# Fitting a nanobody to a patch of rings and charges

The target is a bacteriophage CI repressor N-terminal domain-containing protein from Desulfovibrionaceae, possibly just one domain of it. The site mixes aromatic rings with charged side chains of both signs. A binder has to cover the greasy parts without stranding a charge away from water or a partner.

Target sequence: MCQFNFPEAYARIQEATGCRTQTELAAYLGIRQSSISDAKRRGSIPADWLLILLRRKGFNPDWLISGQGARFLIPCGCAANASADSSQHA

Starting nanobody: QVQLQESGGGLVQAGGSLRLSCAVSGSFSSILFSDWYRQAPGKQRELVASLASSGRTNYADSVKGRFTITRDNAKNTVYLQMNSLKPEDTAVYYCHAVVEDPSGNGPLYHYWGQGTQVTVSS

Here is the predicted structure of the unmutated complex.
């Protein structure tokens, strides 16, 4: 099973955030550009990015990594426009 | 704010076609995703098609090759073209938009239409 593909996961993060450059993504996540470069070199997505995207934007970390499952998790009490997106389980 | 209104649902014979429309009002420059979901009786709501702000599309496996999501910027309308319809496609179809917070630091906002019924008879 070819679930993890760093270029695809990274591209999905760029699409999810609307960020087209490393500079934009670093600003979006509130991290240094060197952290983006380090992740690219290692070929892995840091857990901190996934937590930021989950807590701030509601993205499902599993979807960001694999492209499978629901795109969004709605943390309890945190969604600005409370939606039934939790029903998006694949 | 973003408001969504679906239209185009109805009864159609298997093998037929329908085009759903979702009229979108409000700010369109901040929409990250425009999506169609569906929910059949007794089933969970599922993502059918997604159109990202980049123009990239994604489809559920069950509809690939049969359904096409598009956007007409002049009309501020998102479409779902549904071809080769099957009874299994019978569901309420919902338009969905994901909108970035204007500051960039807030949450994503999710907007839903009220849904339009699609019924495919054999």
């Amino acid at each position: 099973m070819c679930q993890f593909n760093f270029p695809e996961a990274y591209a999905r993060i760029q699409e999810a955030t609307g960020c087209r450059t490393q500079t934009e993504l670093a600003a979006y996540l509130g991290i240094r550009q060197s952290s983006i470069s380090d992740a690219k070199r290692r070929g892995s997505i840091p857990a901190d990015w996934l937590l930021i995207l989950l807590r701030r934007k509601g993205f499902n970390p599993d979807w960001l990594i694999s492209g499978q499952g629901a795109r969004f998790l709605i943390p309890c009490g945190c969604a600005a426009n409370a939606s039934a997106d939790s029903s998006q389980h694949a | 704010q973003v408001q969504l209104q679906e239209s185009g649902g109805g009864l159609v014979q298997a093998g037929g076609s329908l085009r759903l429309s979702c009229a979108v009002s409000g700010s369109f420059s901040s929409i990250l995703f425009s999506d169609w979901y569906r929910q059949a009786p007794g089933k969970q709501r599922e993502l059918v098609a997604s159109l990202a702000s980049s123009g990239r599309t994604n489809y559920a496996d069950s509809v690939k090759g049969r359904f096409t999501i598009t956007r007409d910027n002049a009309k501020n309308t998102v479409y779902l073209q549904m071809n080769s319809l099957k009874p299994e496609d019978t569901a309420v179809y919902y338009c969905h938009a994901v909108v970035e917070d204007p500051s960039g630091n807030g949450p994503l906002y999710h907007y839903w239409g009220q849904g339009t019924q699609v019924t495919v008879s054999s």

All structures and outcomes here are computed, and none has been checked by experiment. Each mutant is compared with the parent, the best design so far. Mutations are always in the nanobody, and numbering runs sequentially along each chain.

1. What happens with tryptophan in place of Ser50, threonine in place of Ser54 and glutamate in place of Gly106? In CDR2, Ser50 and Ser54 hydrogen-bond to the target's Arg71 and Glu15 respectively, while in CDR3, Gly106 makes a backbone hydrogen bond to its Lys57. Prediction: the mutant binds more tightly and becomes the parent. The pose shifts, Trp50 packs against the target's Trp63 and Arg71, Thr54 adds packing to its hydrogen bond, and Glu106 keeps the backbone bond. More buried surface probably helps, though no mutation is isolated.

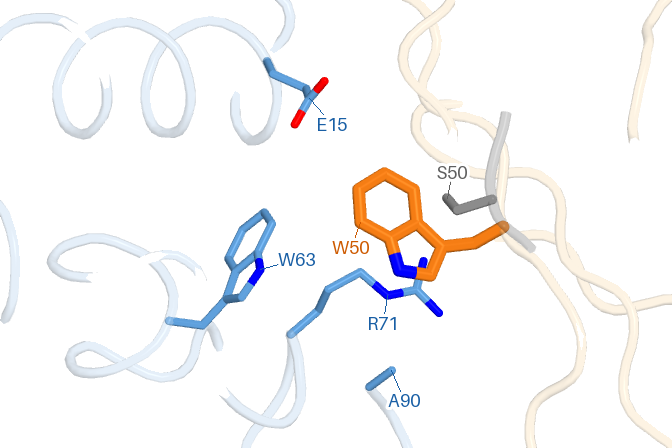
Tryptophan in place of Ser50 near Trp63 and Arg71, with old side chains gray, new ones orange and target residues blue. Each close-up shows one of several predicted models, with close polar atoms joined by dashes; the text counts only contacts that most of the models share.

2. What about arginine in place of Asn58 and tyrosine in place of Asn105? Asn58, in CDR2, has no lasting contact, and Asn105, in CDR3, grazes the target's Lys57. Prediction: binding is weaker. In a shifted pose, Arg58 finds no partner and Tyr105 only brushes the target's Arg56 and Lys57. The contacts don't explain the loss.

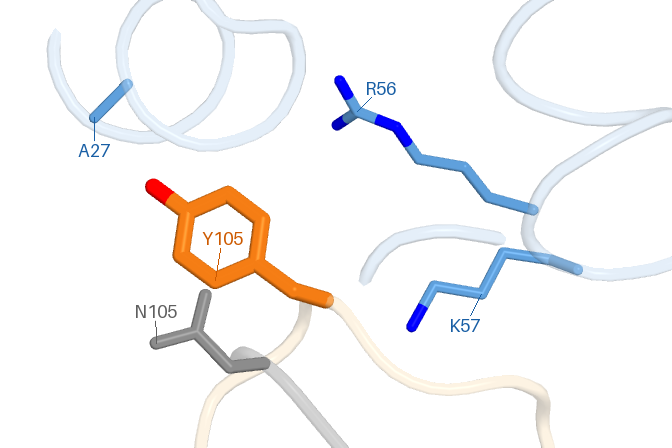
Tyrosine in place of Asn105, with the target's Ala27, Arg56 and Lys57.

3. How does arginine in place of Asn58 fare alongside glycine in place of CDR3's Ser103? Neither original residue holds the target. Prediction: this pair binds more weakly. The pose moves, and Arg58 forms a salt bridge with the target's Glu15 but also approaches its Arg12. Repulsion could contribute here, though it would not explain the previous mutant.

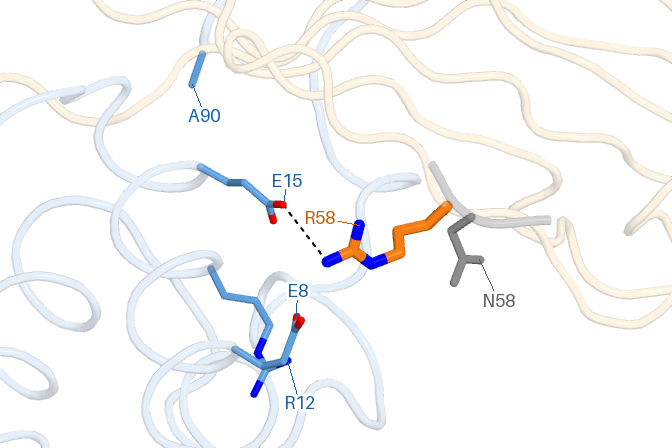
Arginine in place of Asn58, with the target's Glu8, Arg12 and Glu15.

4. What comes of serine in place of Trp50 and arginine in place of Ser53? Trp50 rests against the target's Trp63 and Arg71, while Ser53, also in CDR2, has no steady contact. Prediction: binding is far weaker. No reliable pose emerges. Losing the broad indole ring is a plausible cause, though Arg53 may share the blame.

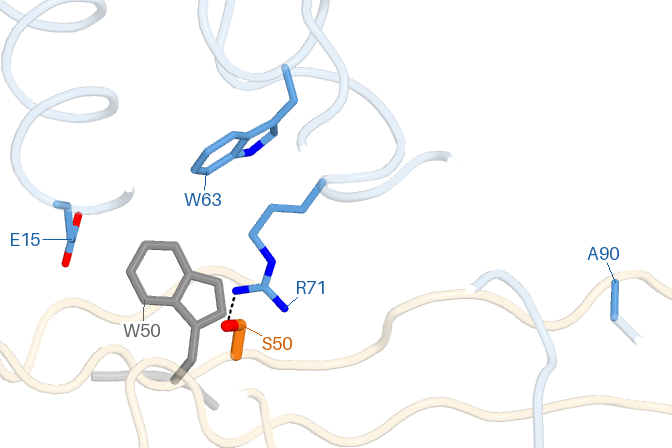
Serine in place of Trp50, with the target's Trp63 and Arg71.

5. How about glutamate in place of Thr54 and isoleucine in place of Val98? Thr54 hydrogen-bonds to and packs against the target's Glu15, and Val98, in CDR3, lies against its Phe72. Prediction: the mutant binds much more weakly. Its placement is too uncertain to read contacts from. Glu54 would probably repel Glu15, and isoleucine might crowd Phe72.

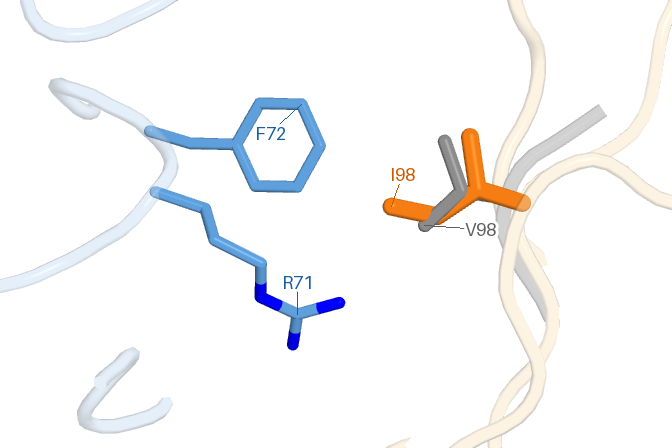
Isoleucine in place of Val98, overlaid on the parent's pose by the target's Arg71 and Phe72.

6. What follows from leucine in place of Phe33 and asparagine in place of Ala52? Phe33, in CDR1, nestles among the target's Ala16, Phe59, Arg71 and Phe72, and Ala52, in CDR2, touches its Glu15. Prediction: affinity falls sharply. The complex has no dependable arrangement. Leucine may fill the aromatic cluster poorly, or asparagine may be too large for its spot.

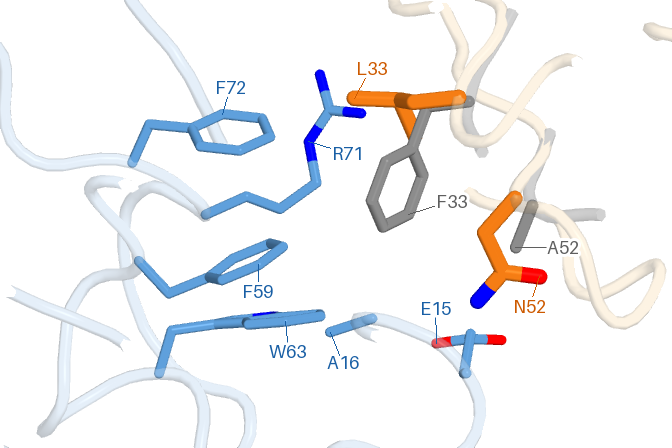
Leucine in place of Phe33 and asparagine in place of Ala52, overlaid on the parent's pose near the target's Glu15, Phe59 and Phe72.

7. And glutamate in place of Phe33, with glycine in place of Leu108? Both originals cover the target's Phe59 and Phe72, and Leu108, in CDR3, also meets its Lys57. Prediction: this mutant binds far more weakly. No convincing pose appears, probably because a charge and a gap replace two hydrophobic side chains.

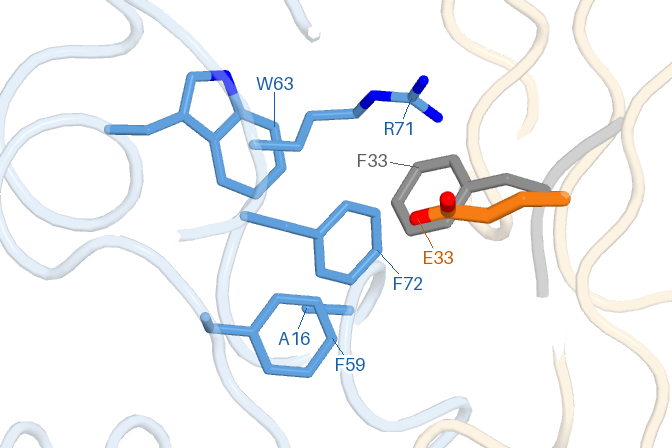
Glutamate in place of Phe33, overlaid on the parent's pose near the target's Phe59 and Phe72.

8. What of alanine in place of Thr57, glycine in place of Ser103 and tyrosine in place of Asn105? Thr57, in CDR2, and Ser103 have no regular contacts, and Asn105 skims the target's Lys57. Prediction: binding is about unchanged, and the parent stays. The pose shifts and Tyr105 leans on the target's Arg56, while Ala57 and Gly103 remain unengaged. Since Gly103 and Tyr105 are tolerated together here, suspicion for mutants 2 and 3 falls on Arg58.

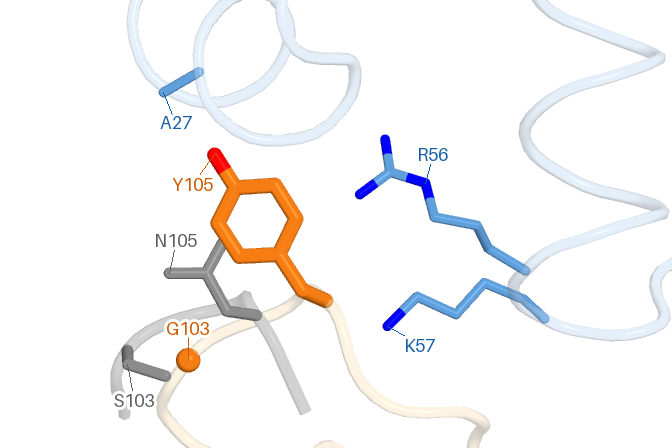
Tyrosine in place of Asn105 and glycine in place of Ser103, with the target's Ala27, Arg56 and Lys57.

9. What if tyrosine in place of Asn105 comes with glycine in place of Glu106? Asn105 hardly reaches the target's Lys57, which Glu106 holds through a backbone hydrogen bond. Prediction: the pair binds more tightly, giving a new parent. The pose adjusts, Gly106 keeps that bond, and Tyr105 lightly touches the target's Ala27, Arg56 and Lys57. The contacts offer little explanation, though glycine may let the loop bend more comfortably.

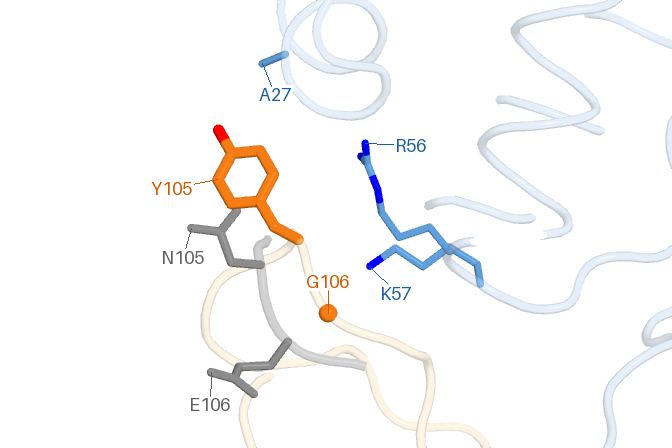
Tyrosine in place of Asn105 and glycine in place of Glu106, with the target's Ala27, Arg56 and Lys57.

10. What do aspartate in place of Glu100 and glutamine in place of Tyr105 do? Glu100, in CDR3, packs against and hydrogen-bonds to the target's Tyr28 and forms a salt bridge with its Lys57, while Tyr105 makes only glancing contacts. Prediction: binding tightens, and both mutations carry forward. In a shifted pose, Asp100 keeps those interactions and Gln105 hydrogen-bonds to the target's Arg56 and Tyr28 backbone. An amide can both donate and accept hydrogen bonds, which seems to suit this spot, though the shorter acid may also help.

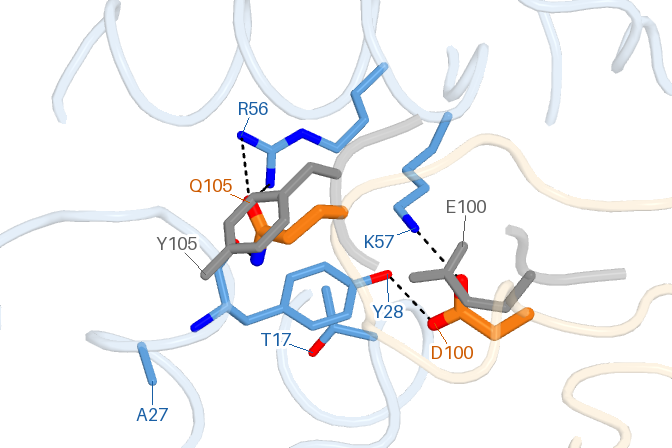
Aspartate in place of Glu100 and glutamine in place of Tyr105, with the target's Tyr28, Arg56 and Lys57.

11. What happens with serine in place of Leu32 and lysine in place of Asp35, both in CDR1? Leu32 skims the target from Glu15 to Gly18, and Asp35 forms a salt bridge with its Arg71. Prediction: binding is much weaker. The nanobody docks differently, with Ser32 against the target's Tyr28 and Lys35 paired with its Glu24. Reversing the charge beside Arg71 probably disfavors the original pose.

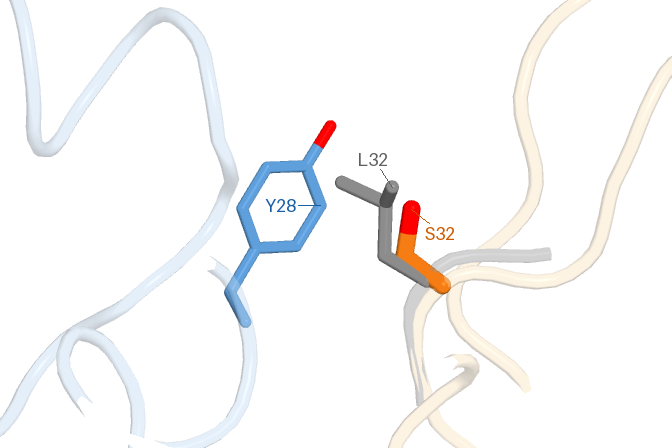
Serine in place of Leu32 by the target's Tyr28, with the parent overlaid on the new pose.

12. How do glutamate in place of Ser53 and phenylalanine in place of Leu108 fare? Ser53 just reaches the target's Glu15, and Leu108 packs against its Lys57, Phe59 and Phe72. Prediction: the mutant binds more weakly. Phe108 keeps the same partners and Glu53 has none, so the contacts leave the cause open. The ring may fit less well, or the acid may be unwelcome near Glu15.

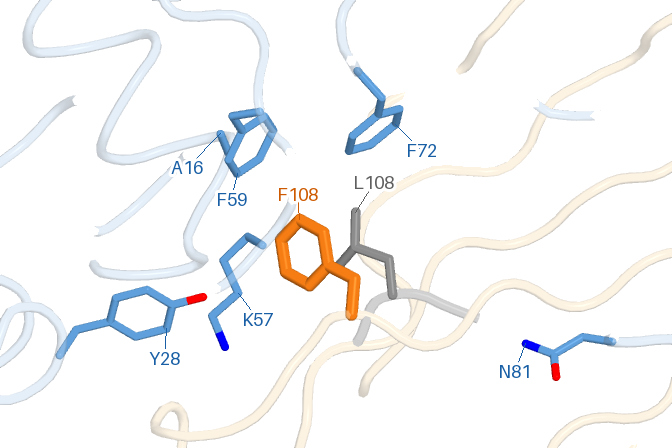
Phenylalanine in place of Leu108, with the target's Lys57, Phe59 and Phe72.

13. What about glycine in place of Arg56, lysine in place of Asp100 and phenylalanine in place of Pro107? The nanobody's Arg56, in CDR2, forms a salt bridge with the target's Glu15, and Asp100 forms one with its Lys57. Pro107, in CDR3, grazes the target's Arg56 and Lys57. Prediction: affinity drops steeply. No pose is trustworthy, plausibly because both bridges go and Lys100 would face a like charge.

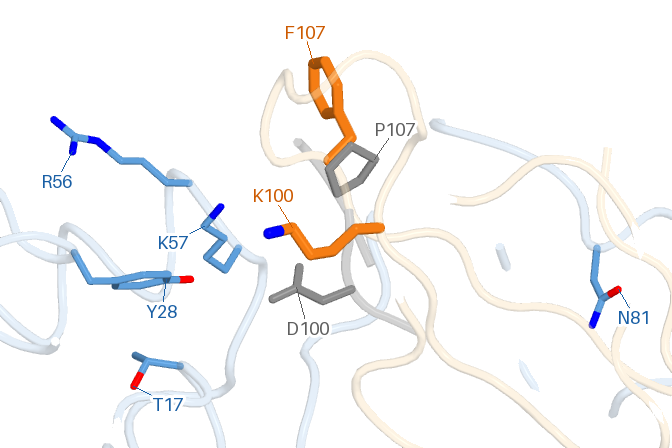
Lysine in place of Asp100 and phenylalanine in place of Pro107, with the target's Tyr28, Arg56 and Lys57.

14. What comes of glutamate in place of Gly106, aspartate in place of Pro107 and histidine in place of Leu108? All three originals meet the target's Lys57, and Leu108 also covers its Phe59 and Phe72. Prediction: this trio binds far more weakly. The pose shifts and none of the new residues keeps a steady contact. Asp100 also loses the target's Tyr28, and Gly104 its backbone bond to Lys57. An earlier parent tolerates Glu106, so the other two mutations look likelier to dislodge the loop.

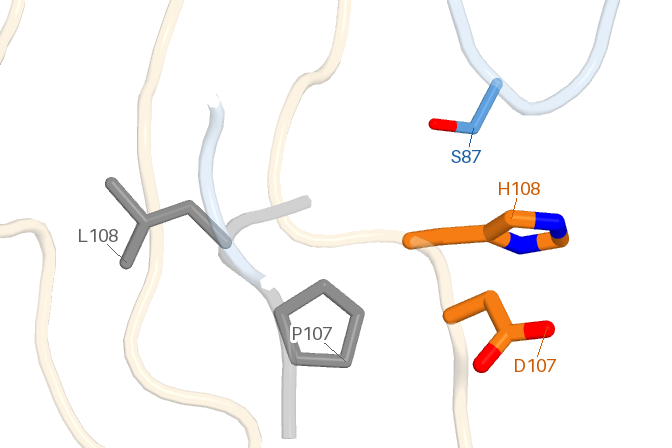
Histidine in place of Leu108 and aspartate in place of Pro107, with the target's Ser87 and the parent overlaid on the new pose.

15. How about leucine in place of Asp35 and methionine in place of Gln105? Asp35 pairs with the target's Arg71, and Gln105 hydrogen-bonds to its Arg56 and Tyr28 backbone. Prediction: much weaker binding results. The pose is unresolved. Neither greasy replacement can supply those polar bonds, and the salt bridge may matter more, since earlier parents manage without Gln105.

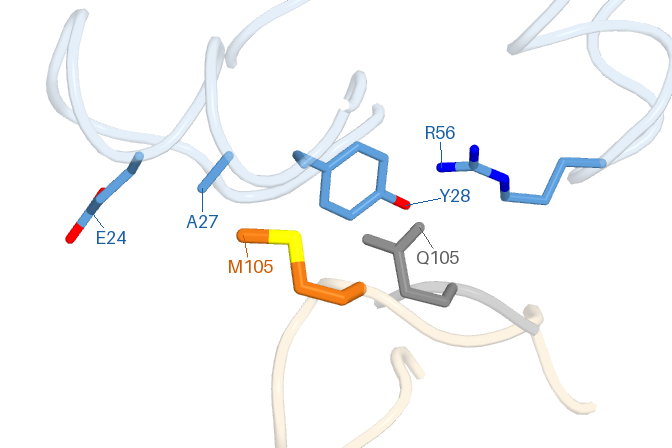
Methionine in place of Gln105, overlaid on the parent's pose near the target's Tyr28 and Arg56.

16. What follows from tyrosine in place of Leu32, alanine in place of Asp100 and valine in place of Pro107? Leu32 and Pro107 touch the target only lightly, while Asp100 holds its Tyr28 and Lys57. Prediction: the mutant binds far more weakly. No credible pose is found. Losing the acid is the simplest explanation, though mutants 13 and 14 also replace Pro107, which may shape the loop.

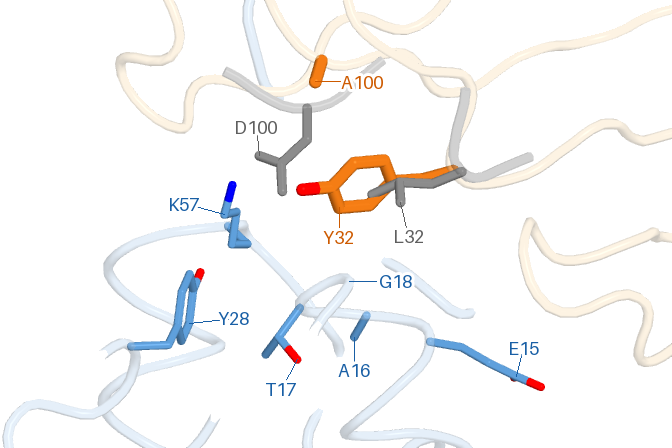
Tyrosine in place of Leu32 and alanine in place of Asp100, with the target's Glu15, Tyr28 and Lys57.

17. What of serine in place of Trp50 and tyrosine in place of Gln105? Trp50 packs against the target's Trp63 and Arg71, and Gln105 bonds to its Arg56 and Tyr28 backbone. Prediction: binding weakens greatly. Ser50 and the framework's Tyr37 hydrogen-bond to the target's Arg71, but Phe33 loses its packing there, and Tyr105 bonds to the target's Ala27 backbone. Together with mutant 4, this suggests that serine cannot make up for the indole's packing.

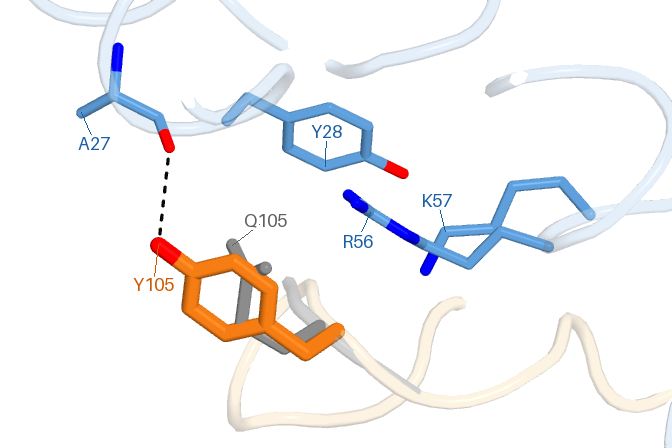
Tyrosine in place of Gln105, with the target's Ala27, Tyr28 and Arg56.

18. What do alanine in place of Ser53, alanine in place of Thr54 and arginine in place of Leu108 do? Ser53 brushes the target's Glu15, Thr54 hydrogen-bonds to it, and Leu108 packs against the target's Lys57, Phe59 and Phe72. Prediction: the mutant binds much more weakly. In a shifted pose, Ala53 makes no contact and Ala54 only packs against Glu15. Arg108 bonds to the Lys57 backbone but misses Phe59, and the nanobody's His110 leaves Phe72. The lost hydrogen bond and poorer cover of the rings may both contribute.

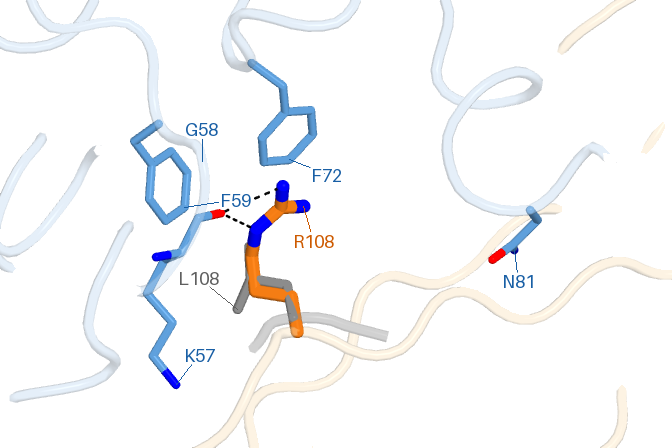
Arginine in place of Leu108, with the target's Lys57, Phe59 and Phe72.

The best design overall is mutant 10, which is predicted to bind far more tightly than the start, through a confidently modelled interface. It carries tryptophan in place of Ser50, threonine in place of Ser54, aspartate in place of Glu100 and glutamine in place of Asn105.

Final nanobody: QVQLQESGGGLVQAGGSLRLSCAVSGSFSSILFSDWYRQAPGKQRELVAWLASTGRTNYADSVKGRFTITRDNAKNTVYLQMNSLKPEDTAVYYCHAVVDDPSGQGPLYHYWGQGTQVTVSS

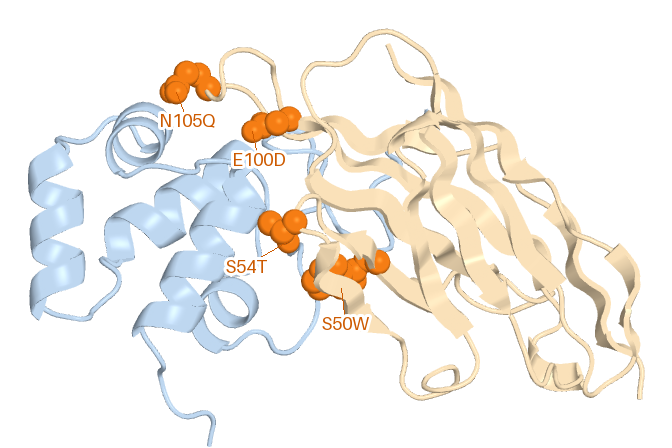
The final complex, with the target pale blue, the nanobody pale orange and side chains that differ from the start as orange spheres.

So what does this target want? Mutations always come in groups here, so lessons about single positions are inferences. The predictions favor a hydrophobic center, with the nanobody's Phe33, Val98 and Leu108 over the target's Phe59 and Phe72 patch, and a large ring at position 50 against its Trp63 and Arg71.

Around that center, they favor matched polar groups: acids at nanobody positions 35 and 100 for the target's Arg71 and Lys57, and threonine at 54 and arginine at 56 for its Glu15. In CDR3, they favor glutamine at 105, flanked by glycines whose backbones hold the target's Lys57, and followed by Pro107. They disfavor reversing or removing the paired charges, shrinking or charging the hydrophobic residues, and putting an acid at 53 or 54 or arginine at 58.